# Nanobody mutations against an Hsp90 ATPase activator homologue

The target is the Activator of Hsp90 ATPase homologue 1/2-like C-terminal domain-containing protein.

Target sequence: MPVTNVTHDIDTRTIVINAEFEAPIQRIWQIYADPRQLEKVWGPPSCPATFVDHNFKPGGRANYYMTGPDGERYAGWWEIIAIYEPNSLEFIDGFSDDKLNPVDNMPTSRNVYTFVEKDGRTLATYVSTFETAEALQQVLDMGVIEGASSAINQIDELVRS

Starting nanobody, numbered sequentially along the chain: QVQLVESGGGLVQAGGSLRLSCAASGAAFSIYEMTWFRQAPGKEREFVAAVRTFSGTTTYLPSVKGRFTISRDNAKNTVYLQMSSLKPEDTAVYYCGGRSRPIGGGGGPQDYWGQGTQVTVSS

In silico complex, binder last:
């Protein structure tokens, strides 16, 4: 299993996931830098993602939706804060309505994804920070940890194929 | 986790009315669709009505359309099924269901079920 550790901390309002991929760092980086690859892993298998915007630079924005089996669309957005290729990506992640407009009644998170290459493998650390303990608890109740583990499994499958 | 609790079932004569309630607790804000199903003894579970959280869009089983109304009170995280012109064939255990939305970079939708409330319509 590519996930090696999962923790969360109510006091710092963080989730930390560590993973190891049997792939070079540039291959892992392209998962996020190329929207056609990001689409293959960003939604759960039952709700494939489509990225309609993916401006992969500081100040850039991403807009996407996931399509359920009945055709229902579930949208979200990124605001990219920093990019240091191929080692780190920092962005704010939030929810959108069905017209791709951000919603105010759902939590947002600040995310730092970090990658280091070691012995032909990539070590990844995924840190998500929430504005309040309530926001963290809300996403935990929505299954964010289980879902993030599933997305990491999709990355592992993609890079091995 | 999300918990769903139904109430309002009971015995009623044909032509009468009942109002079912389904209260959601826990991470209820994550639920994007609330649904009523019913199951009569020896029958498969049957979709009755659904309402979507954001759009308010409702959908009904054709045989109950015009007789049943689904609605939601967002402040109470409660969905209702107003049943009128009840027929003996409406007799069933009525279940409330909820489905969470998927999260990007996260998990898929999950389904939640209540334990059900009995509705019996006598001749």
């Amino acid at each position: 299993m590519p996930v090696t550790n999962v923790t969360h901390d109510i006091d710092t309002r963080t989730i930390v996931i560590n993973a190891e991929f049997e792939a070079p760092i540039q291959r892992i980086w392209q998962i996020y830098a190329d929207p056609r690859q990001l689409e293959k892993v960003w939604g759960p298998p039952s709700c494939p993602a489509t990225f309609v915007d993916h401006n992969f630079k500081p100040g850039g924005r991403a807009n996407y939706y996931m399509t359920g089996p009945d055709g229902e669309r579930y949208a979200g957005w990124w605001e990219i804060i920093a990019i240091y290729e191929p080692n780190s990506l920092e962005f704010i992640d939030g929810f959108s309505d069905d017209k791709l407009n951000p919603v105010d009644n759902m939590p947002t998170s600040r995310n730092v994804y970090t990658f280091v290459e070691k012995d032909g493998r990539t070590l990844a650390t995924y840190v998500s920070t929430f504005e309040t303990a309530e926001a963290l608890q809300q996403v935990l109740d929505m299954g964010v940890i289980e879902g993030a583990s599933s997305a990491i499994n999709q990355i592992d499958e993609l890079v091995r194929s | 986790q999300v918990q769903l609790v139904e109430s309002g079932g009971g015995l009623v004569q044909a032509g009468g009315s009942l109002r079912l309630s389904c209260a959601a607790s826990g991470a209820a804000f994550s639920i994007y669709e609330m649904t009523w199903f019913r199951q009569a003894p020896g029958k498969e579970r049957e979709f009755v009505a659904a309402v979507r959280t954001f759009s308010g869009t409702t959908t009904y089983l054709p045989s109950v359309k015009g007789r049943f109304t689904i609605s939601r009170d967002n402040a109470k995280n409660t969905v209702y099924l107003q049943m009128s012109s009840l027929k003996p064939e409406d007799t069933a255990v009525y279940y409330c269901g909820g489905r969470s939305r998927p999260i990007g970079g996260g998990g898929g939708p999950q389904d939640y079920w209540g334990q059900g409330t009995q509705v019996t319509v006598s001749s």

All structures and effects on binding here are computed predictions, not measurements.

## Phe29Leu/Ser30Val/Gly107Leu

Problem: Does Phe29Leu/Ser30Val/Gly107Leu weaken or strengthen the binder's predicted grip?

Solution: It strengthens it, and this mutant becomes the parent. In CDR1, Leu29 keeps target Met106 but gives up phenylalanine's contacts with Pro107, Gln138 and Met142. Val30, like serine, rests on target Met142. In CDR3, Gly107 only grazes the target, whereas Leu107 reaches Met142. More nonpolar surface around this methionine plausibly helps, though no single mutation can be credited.

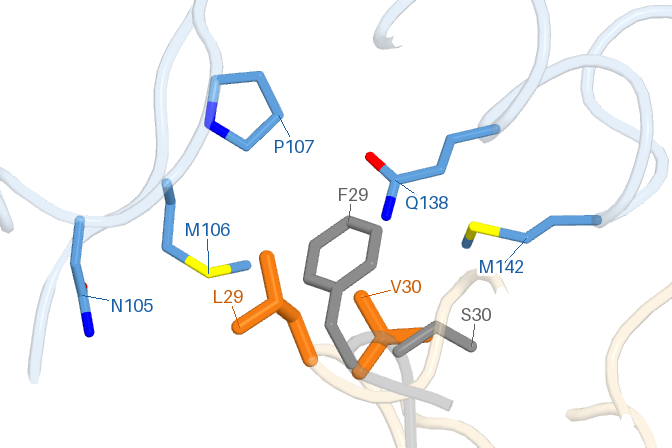
Phe29Leu and Ser30Val, old side chains gray and new ones orange, with target Met106, Pro107, Gln138 and Met142 in blue. Each close-up shows one of several predicted models, with close polar atoms joined by dashes; only those that persist from model to model count as bonds in the text.

## Gly105Ser

Problem: How does predicted binding shift, if at all, with Gly105Ser?

Solution: It shifts downward, so the parent stays. Both residues at this CDR3 position form a backbone hydrogen bond with target Trp42. Binder Phe54 gains target Met106 while binder Ala27 loses Met142, a trade that does not clearly explain the decline.

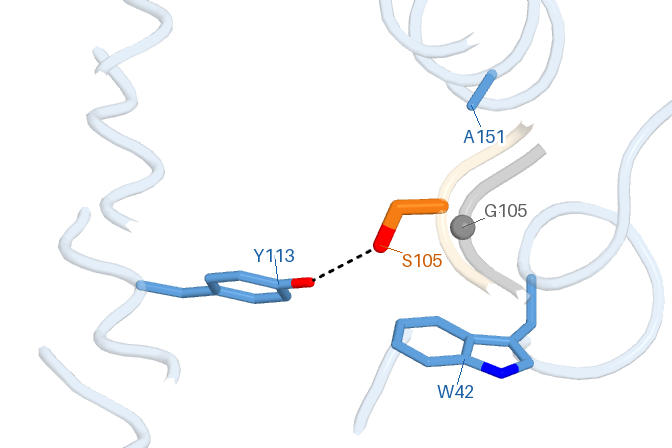
Gly105Ser with target Trp42, Tyr113 and Ala151.

## Leu29Phe/Val30Thr/Ser100Val/Leu107Ser

Problem: Does Leu29Phe/Val30Thr/Ser100Val/Leu107Ser disrupt association with the target?

Solution: Yes, modelled association suffers, and the mutant is dropped. In the parent, Leu29 touches target Met106, Val30 and Leu107 touch Met142, and Ser100 has no steady partner. The mutant cannot be placed reliably, so its contacts are unknown. Making both Met142 partners more polar may be the cost.

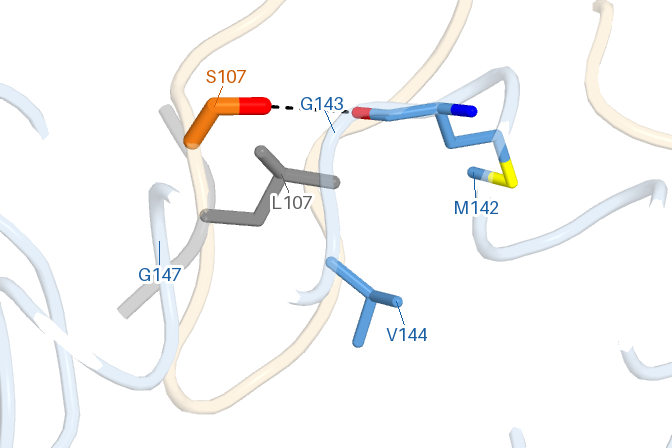
Leu107Ser with target Met142, Gly143, Val144 and Gly147.

## Ala27Ser/Val30Trp/Pro102Tyr/Ile103Tyr

Problem: How does Ala27Ser/Val30Trp/Pro102Tyr/Ile103Tyr alter recognition of the target?

Solution: Predicted recognition worsens sharply, and the parent stands. Its Ala27 and Val30 meet target Met142, its Pro102 nestles against Pro44, Cys47, Met66 and Tyr74, and its Ile103 lies on Phe95. Three large aromatics may crowd these sites, but the mutant's position is too uncertain to tell.

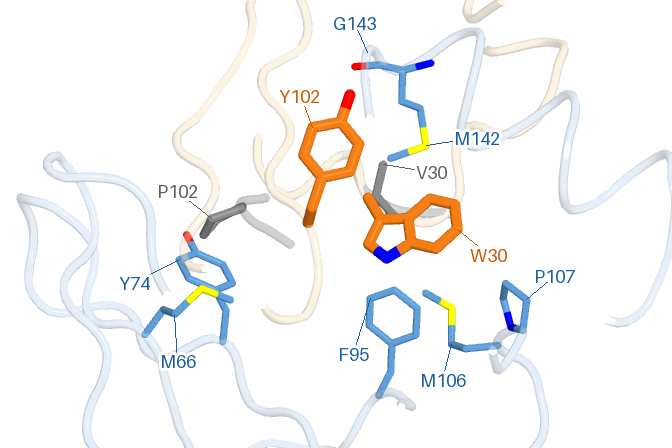
Pro102Tyr and Val30Trp, overlaid on the parent's pose, with target Met66, Tyr74, Phe95 and Met142.

## Gly104Glu

Problem: In what direction, if any, would Gly104Glu move predicted binding?

Solution: Downward, so it is not kept. Gly104 in CDR3 skims target Trp42, Tyr64 and Met66. Glutamate presses against Trp42 and Asp93, bringing two negative charges together. The binder gains some contacts elsewhere, but its Leu29 and Leu107 lose their methionine partners. Added bulk and charge repulsion probably both hurt.

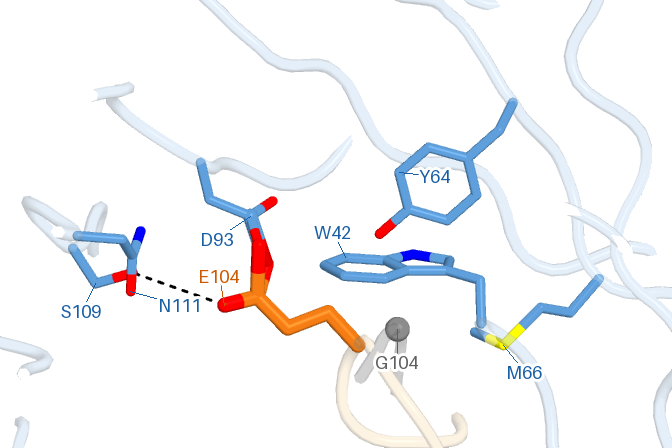
Gly104Glu with target Trp42, Tyr64, Met66 and Asp93.

## Ala27Leu

Problem: Does Ala27Leu loosen or tighten the binder's hold?

Solution: Neither: the predicted hold is essentially unchanged, and the parent stays. Leucine keeps this CDR1 position's contact with target Met142 and adds Gln138. An extra contact need not bring a benefit.

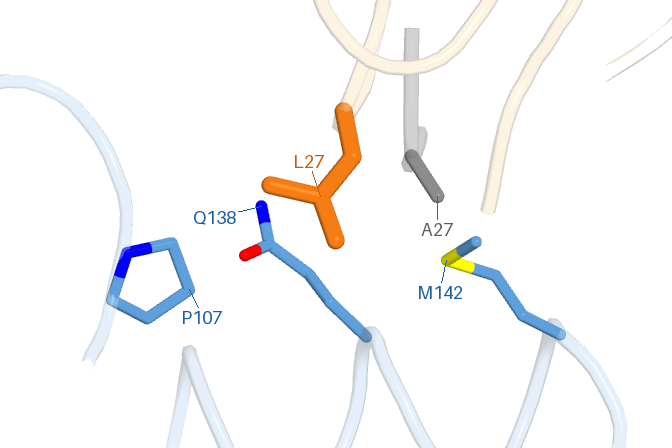
Ala27Leu with target Pro107, Gln138 and Met142.

## Arg101Gln

Problem: What shift in binding, if any, is expected from Arg101Gln?

Solution: An upward one, making this the new parent. Like arginine, glutamine at this CDR3 position lies against target Tyr74 and Phe95 and hydrogen-bonds to the Ala75 backbone, so these contacts need no positive charge. The binder also repositions: Leu29 moves onto target Met142, and Val30 onto Met106 and Pro107. The gain may come from that rearrangement.

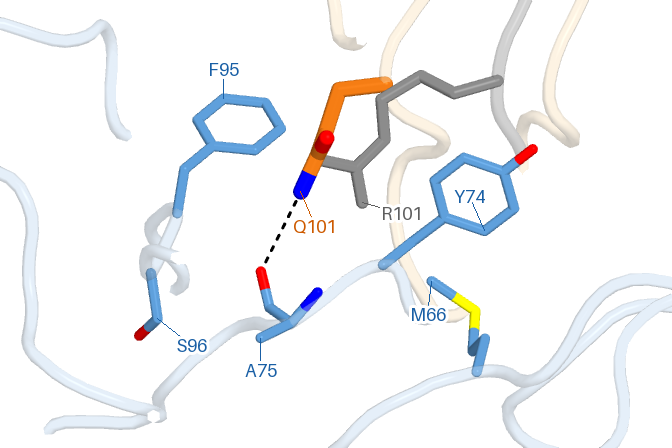
Arg101Gln with target Tyr74, Ala75 and Phe95.

## Gly105Ser with Gln101

Problem: Does Gly105Ser disrupt association in this parent?

Solution: Yes, severely in the prediction, and it is set aside. Glycine's backbone hydrogen bond to target Trp42 disappears, and serine only brushes Val144. The binder shifts, and its Gln101 loses the bond to target Ala75. This version of the loop may rely on glycine's flexibility.

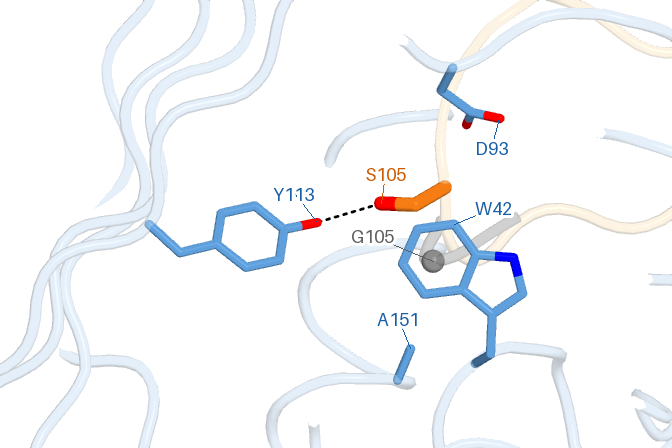
Gly105Ser with target Trp42, Asp93, Tyr113 and Ala151.

## Pro102Val

Problem: What does Pro102Val do to recognition?

Solution: Modelled recognition becomes much worse, so proline stays. Pro102 sits against target Met66 and Tyr74, while the valine mutant finds no dependable placement. Valine is also nonpolar, which suggests that proline's ring shape or its restraint of the CDR3 backbone is what matters.

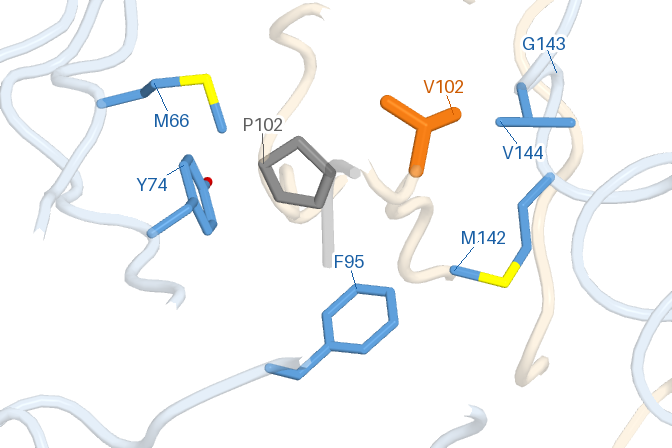
Pro102Val with target Met66, Tyr74, Phe95 and Met142.

## Ser100Ile

Problem: Which way, if any, does Ser100Ile move predicted binding?

Solution: Upward, and the mutant becomes the parent. Serine lightly touches target Tyr74 and Met142, and isoleucine only Met142. Binder Arg99 switches its salt bridge from target Glu72 to Asp70, Arg52 pairs with Glu72, and Phe54 reaches Asp98. The same changes accompany Gly105Ser in the Gln101 parent, so they cannot explain the gain alone. The branched side chain may steady CDR3.

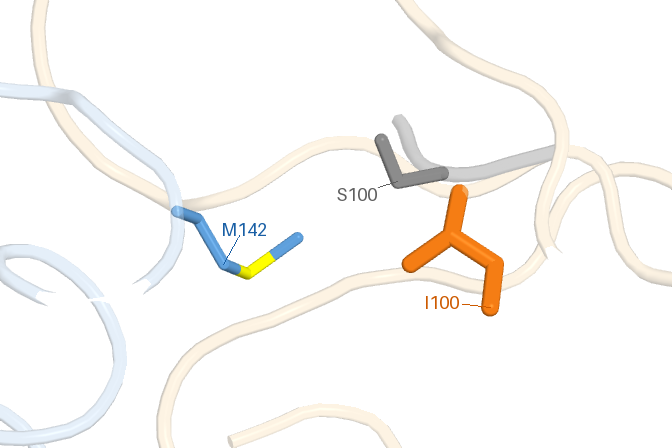
Ser100Ile with target Met142.

## Ile100His/Ile103Arg/Gly104Leu/Leu107Ile

Problem: Is the predicted grip weaker or stronger with Ile100His/Ile103Arg/Gly104Leu/Leu107Ile?

Solution: Much weaker, so the parent remains. There, Ile100 grazes target Met142, Ile103 is lodged among residues including Phe95, Pro107 and Phe130, Gly104 skims Asp93, and Leu107 covers Gly143, Val144 and Gly147. No trustworthy arrangement emerges for the mutant. Arginine's charge in a largely nonpolar site is one suspect, and bulk at 104 another.

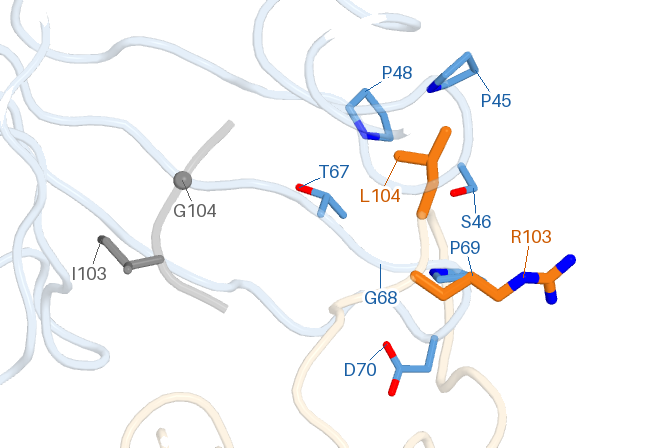
Ile103Arg and Gly104Leu, overlaid on the parent's pose, with target Pro45, Ser46, Pro48 and Asp70.

## Gly26Pro/Leu29Phe/Gln101Arg/Gly105Ser

Problem: How does computed binding shift with Gly26Pro/Leu29Phe/Gln101Arg/Gly105Ser?

Solution: It rises, and all four mutations carry forward. Pro26, like glycine, scarcely meets the target, though neighbouring Ser25 gains a hydrogen bond to target Gln138. Phe29 keeps leucine's contacts with Gln138 and Met142. Arg101 stays on target Phe95 and restores the Ala75 bond. Ser105 trades glycine's backbone bond with target Ala148 for contact with Trp42. Serine hurts alone in earlier parents, so it is either offset here or suited to the altered loop.

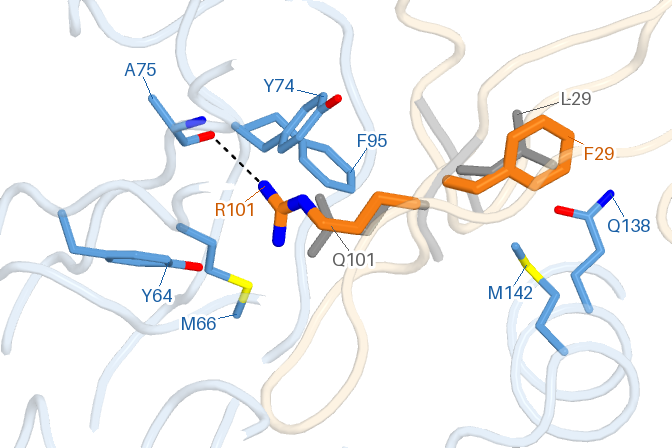
Gln101Arg and Leu29Phe with target Ala75, Phe95, Gln138 and Met142.

## Tyr32Phe/Phe54Thr/Gly104Met

Problem: Does Tyr32Phe/Phe54Thr/Gly104Met upset association?

Solution: Yes, predicted association falls steeply, and the mutant is discarded. Residue 32 moves from target Tyr74 to Phe95. In CDR2, Phe54 covers target Asp97, Asp98, Val103 and Met106, while threonine retains only Asp97. Met104 reaches target Ile15, Ser128, Phe130 and Val144 but lacks glycine's backbone bond to Asp93. CDR1 also loses contacts with the target helix around Gln138. These losses apparently outweigh the new packing, though blame cannot be divided.

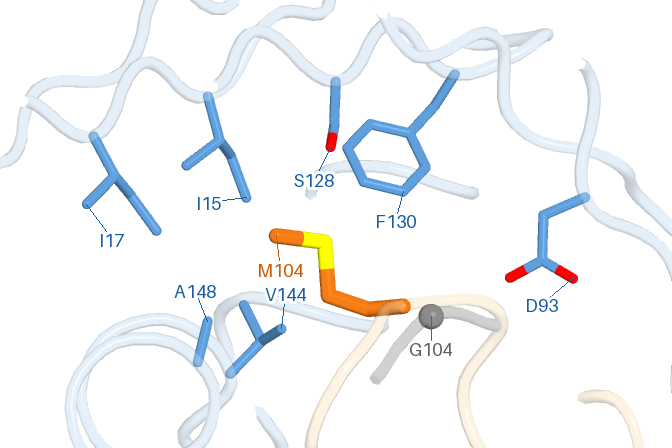
Gly104Met with target Ile15, Asp93, Phe130 and Val144.

## Tyr32Glu

Problem: How does Tyr32Glu affect recognition?

Solution: Predicted recognition is about the same, and the parent is retained. Glutamate leans on target Tyr74 as tyrosine does, suggesting that this CDR1 contact needs no aromatic ring.

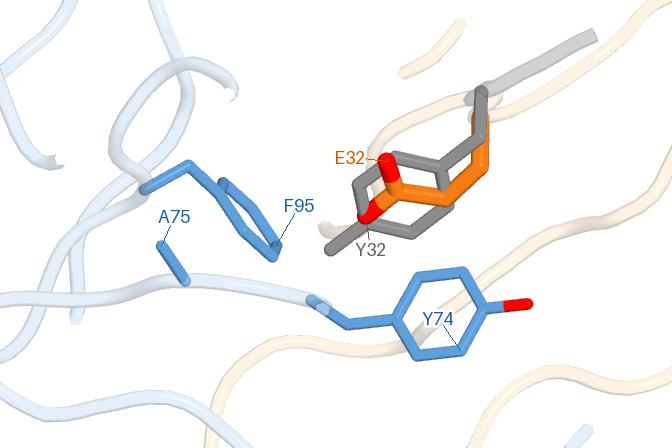
Tyr32Glu with target Tyr74, Ala75 and Phe95.

## Gly108Leu

Problem: In what direction, if any, is Gly108Leu expected to move binding?

Solution: Far downward, so glycine stays. Gly108 only just reaches target Pro44, Cys47 and Met66. Leucine packs against the first two, but binder Arg99 loses its packing on target Tyr74, Arg101 its Ala75 bond, and Pro102 its Val144 contact. The added bulk seems to displace the rest of CDR3.

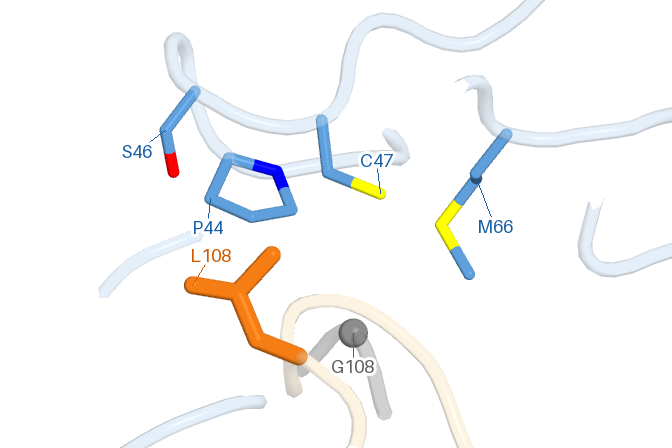
Gly108Leu with target Pro44, Ser46, Cys47 and Met66.

## What the target wants

The best design carries Gly26Pro/Ser30Val/Ser100Ile/Gly105Ser/Gly107Leu. Its interface is confidently modelled, and its predicted binding is far better than the starting nanobody's.

Final sequence: QVQLVESGGGLVQAGGSLRLSCAASPAAFVIYEMTWFRQAPGKEREFVAAVRTFSGTTTYLPSVKGRFTISRDNAKNTVYLQMSSLKPEDTAVYYCGGRIRPIGSGLGPQDYWGQGTQVTVSS

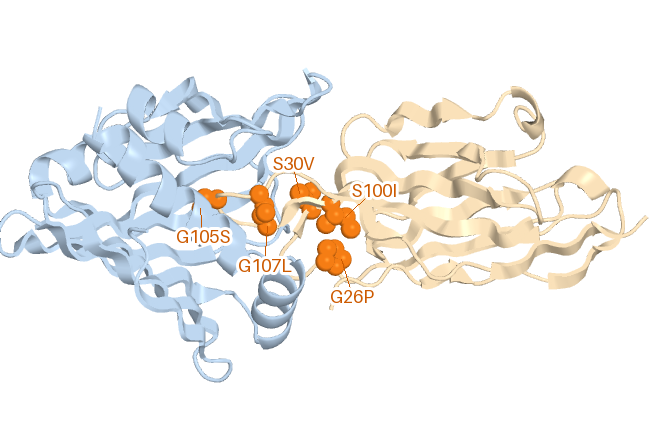
The final complex, target pale blue and binder pale orange, with side chains that differ from the start as orange spheres.

The predictions favor nonpolar coverage of two target patches. Binder Phe29, Ile100, Pro102 and Leu107 gather along Met142 to Gly147. Binder Val30, Phe54 and Ile103 cover the region around Phe95 and Met106.

Polar contacts complete the modelled interface. Binder Arg52 and Arg99 pair with target Glu72 and Asp70, and CDR1 hydrogen-bonds to Gln138. At binder position 101, arginine or glutamine can reach the target's Ala75 backbone. Binder position 27 tolerates leucine, and 32 tolerates glutamate.

The predictions also favor keeping the binder's Pro102, Gly104 and Gly108, with serine at 105 supported only in its final setting. They argue against negative charge beside target Asp93, bulk at those two glycines and, less certainly, large or charged replacements for binder Ile103.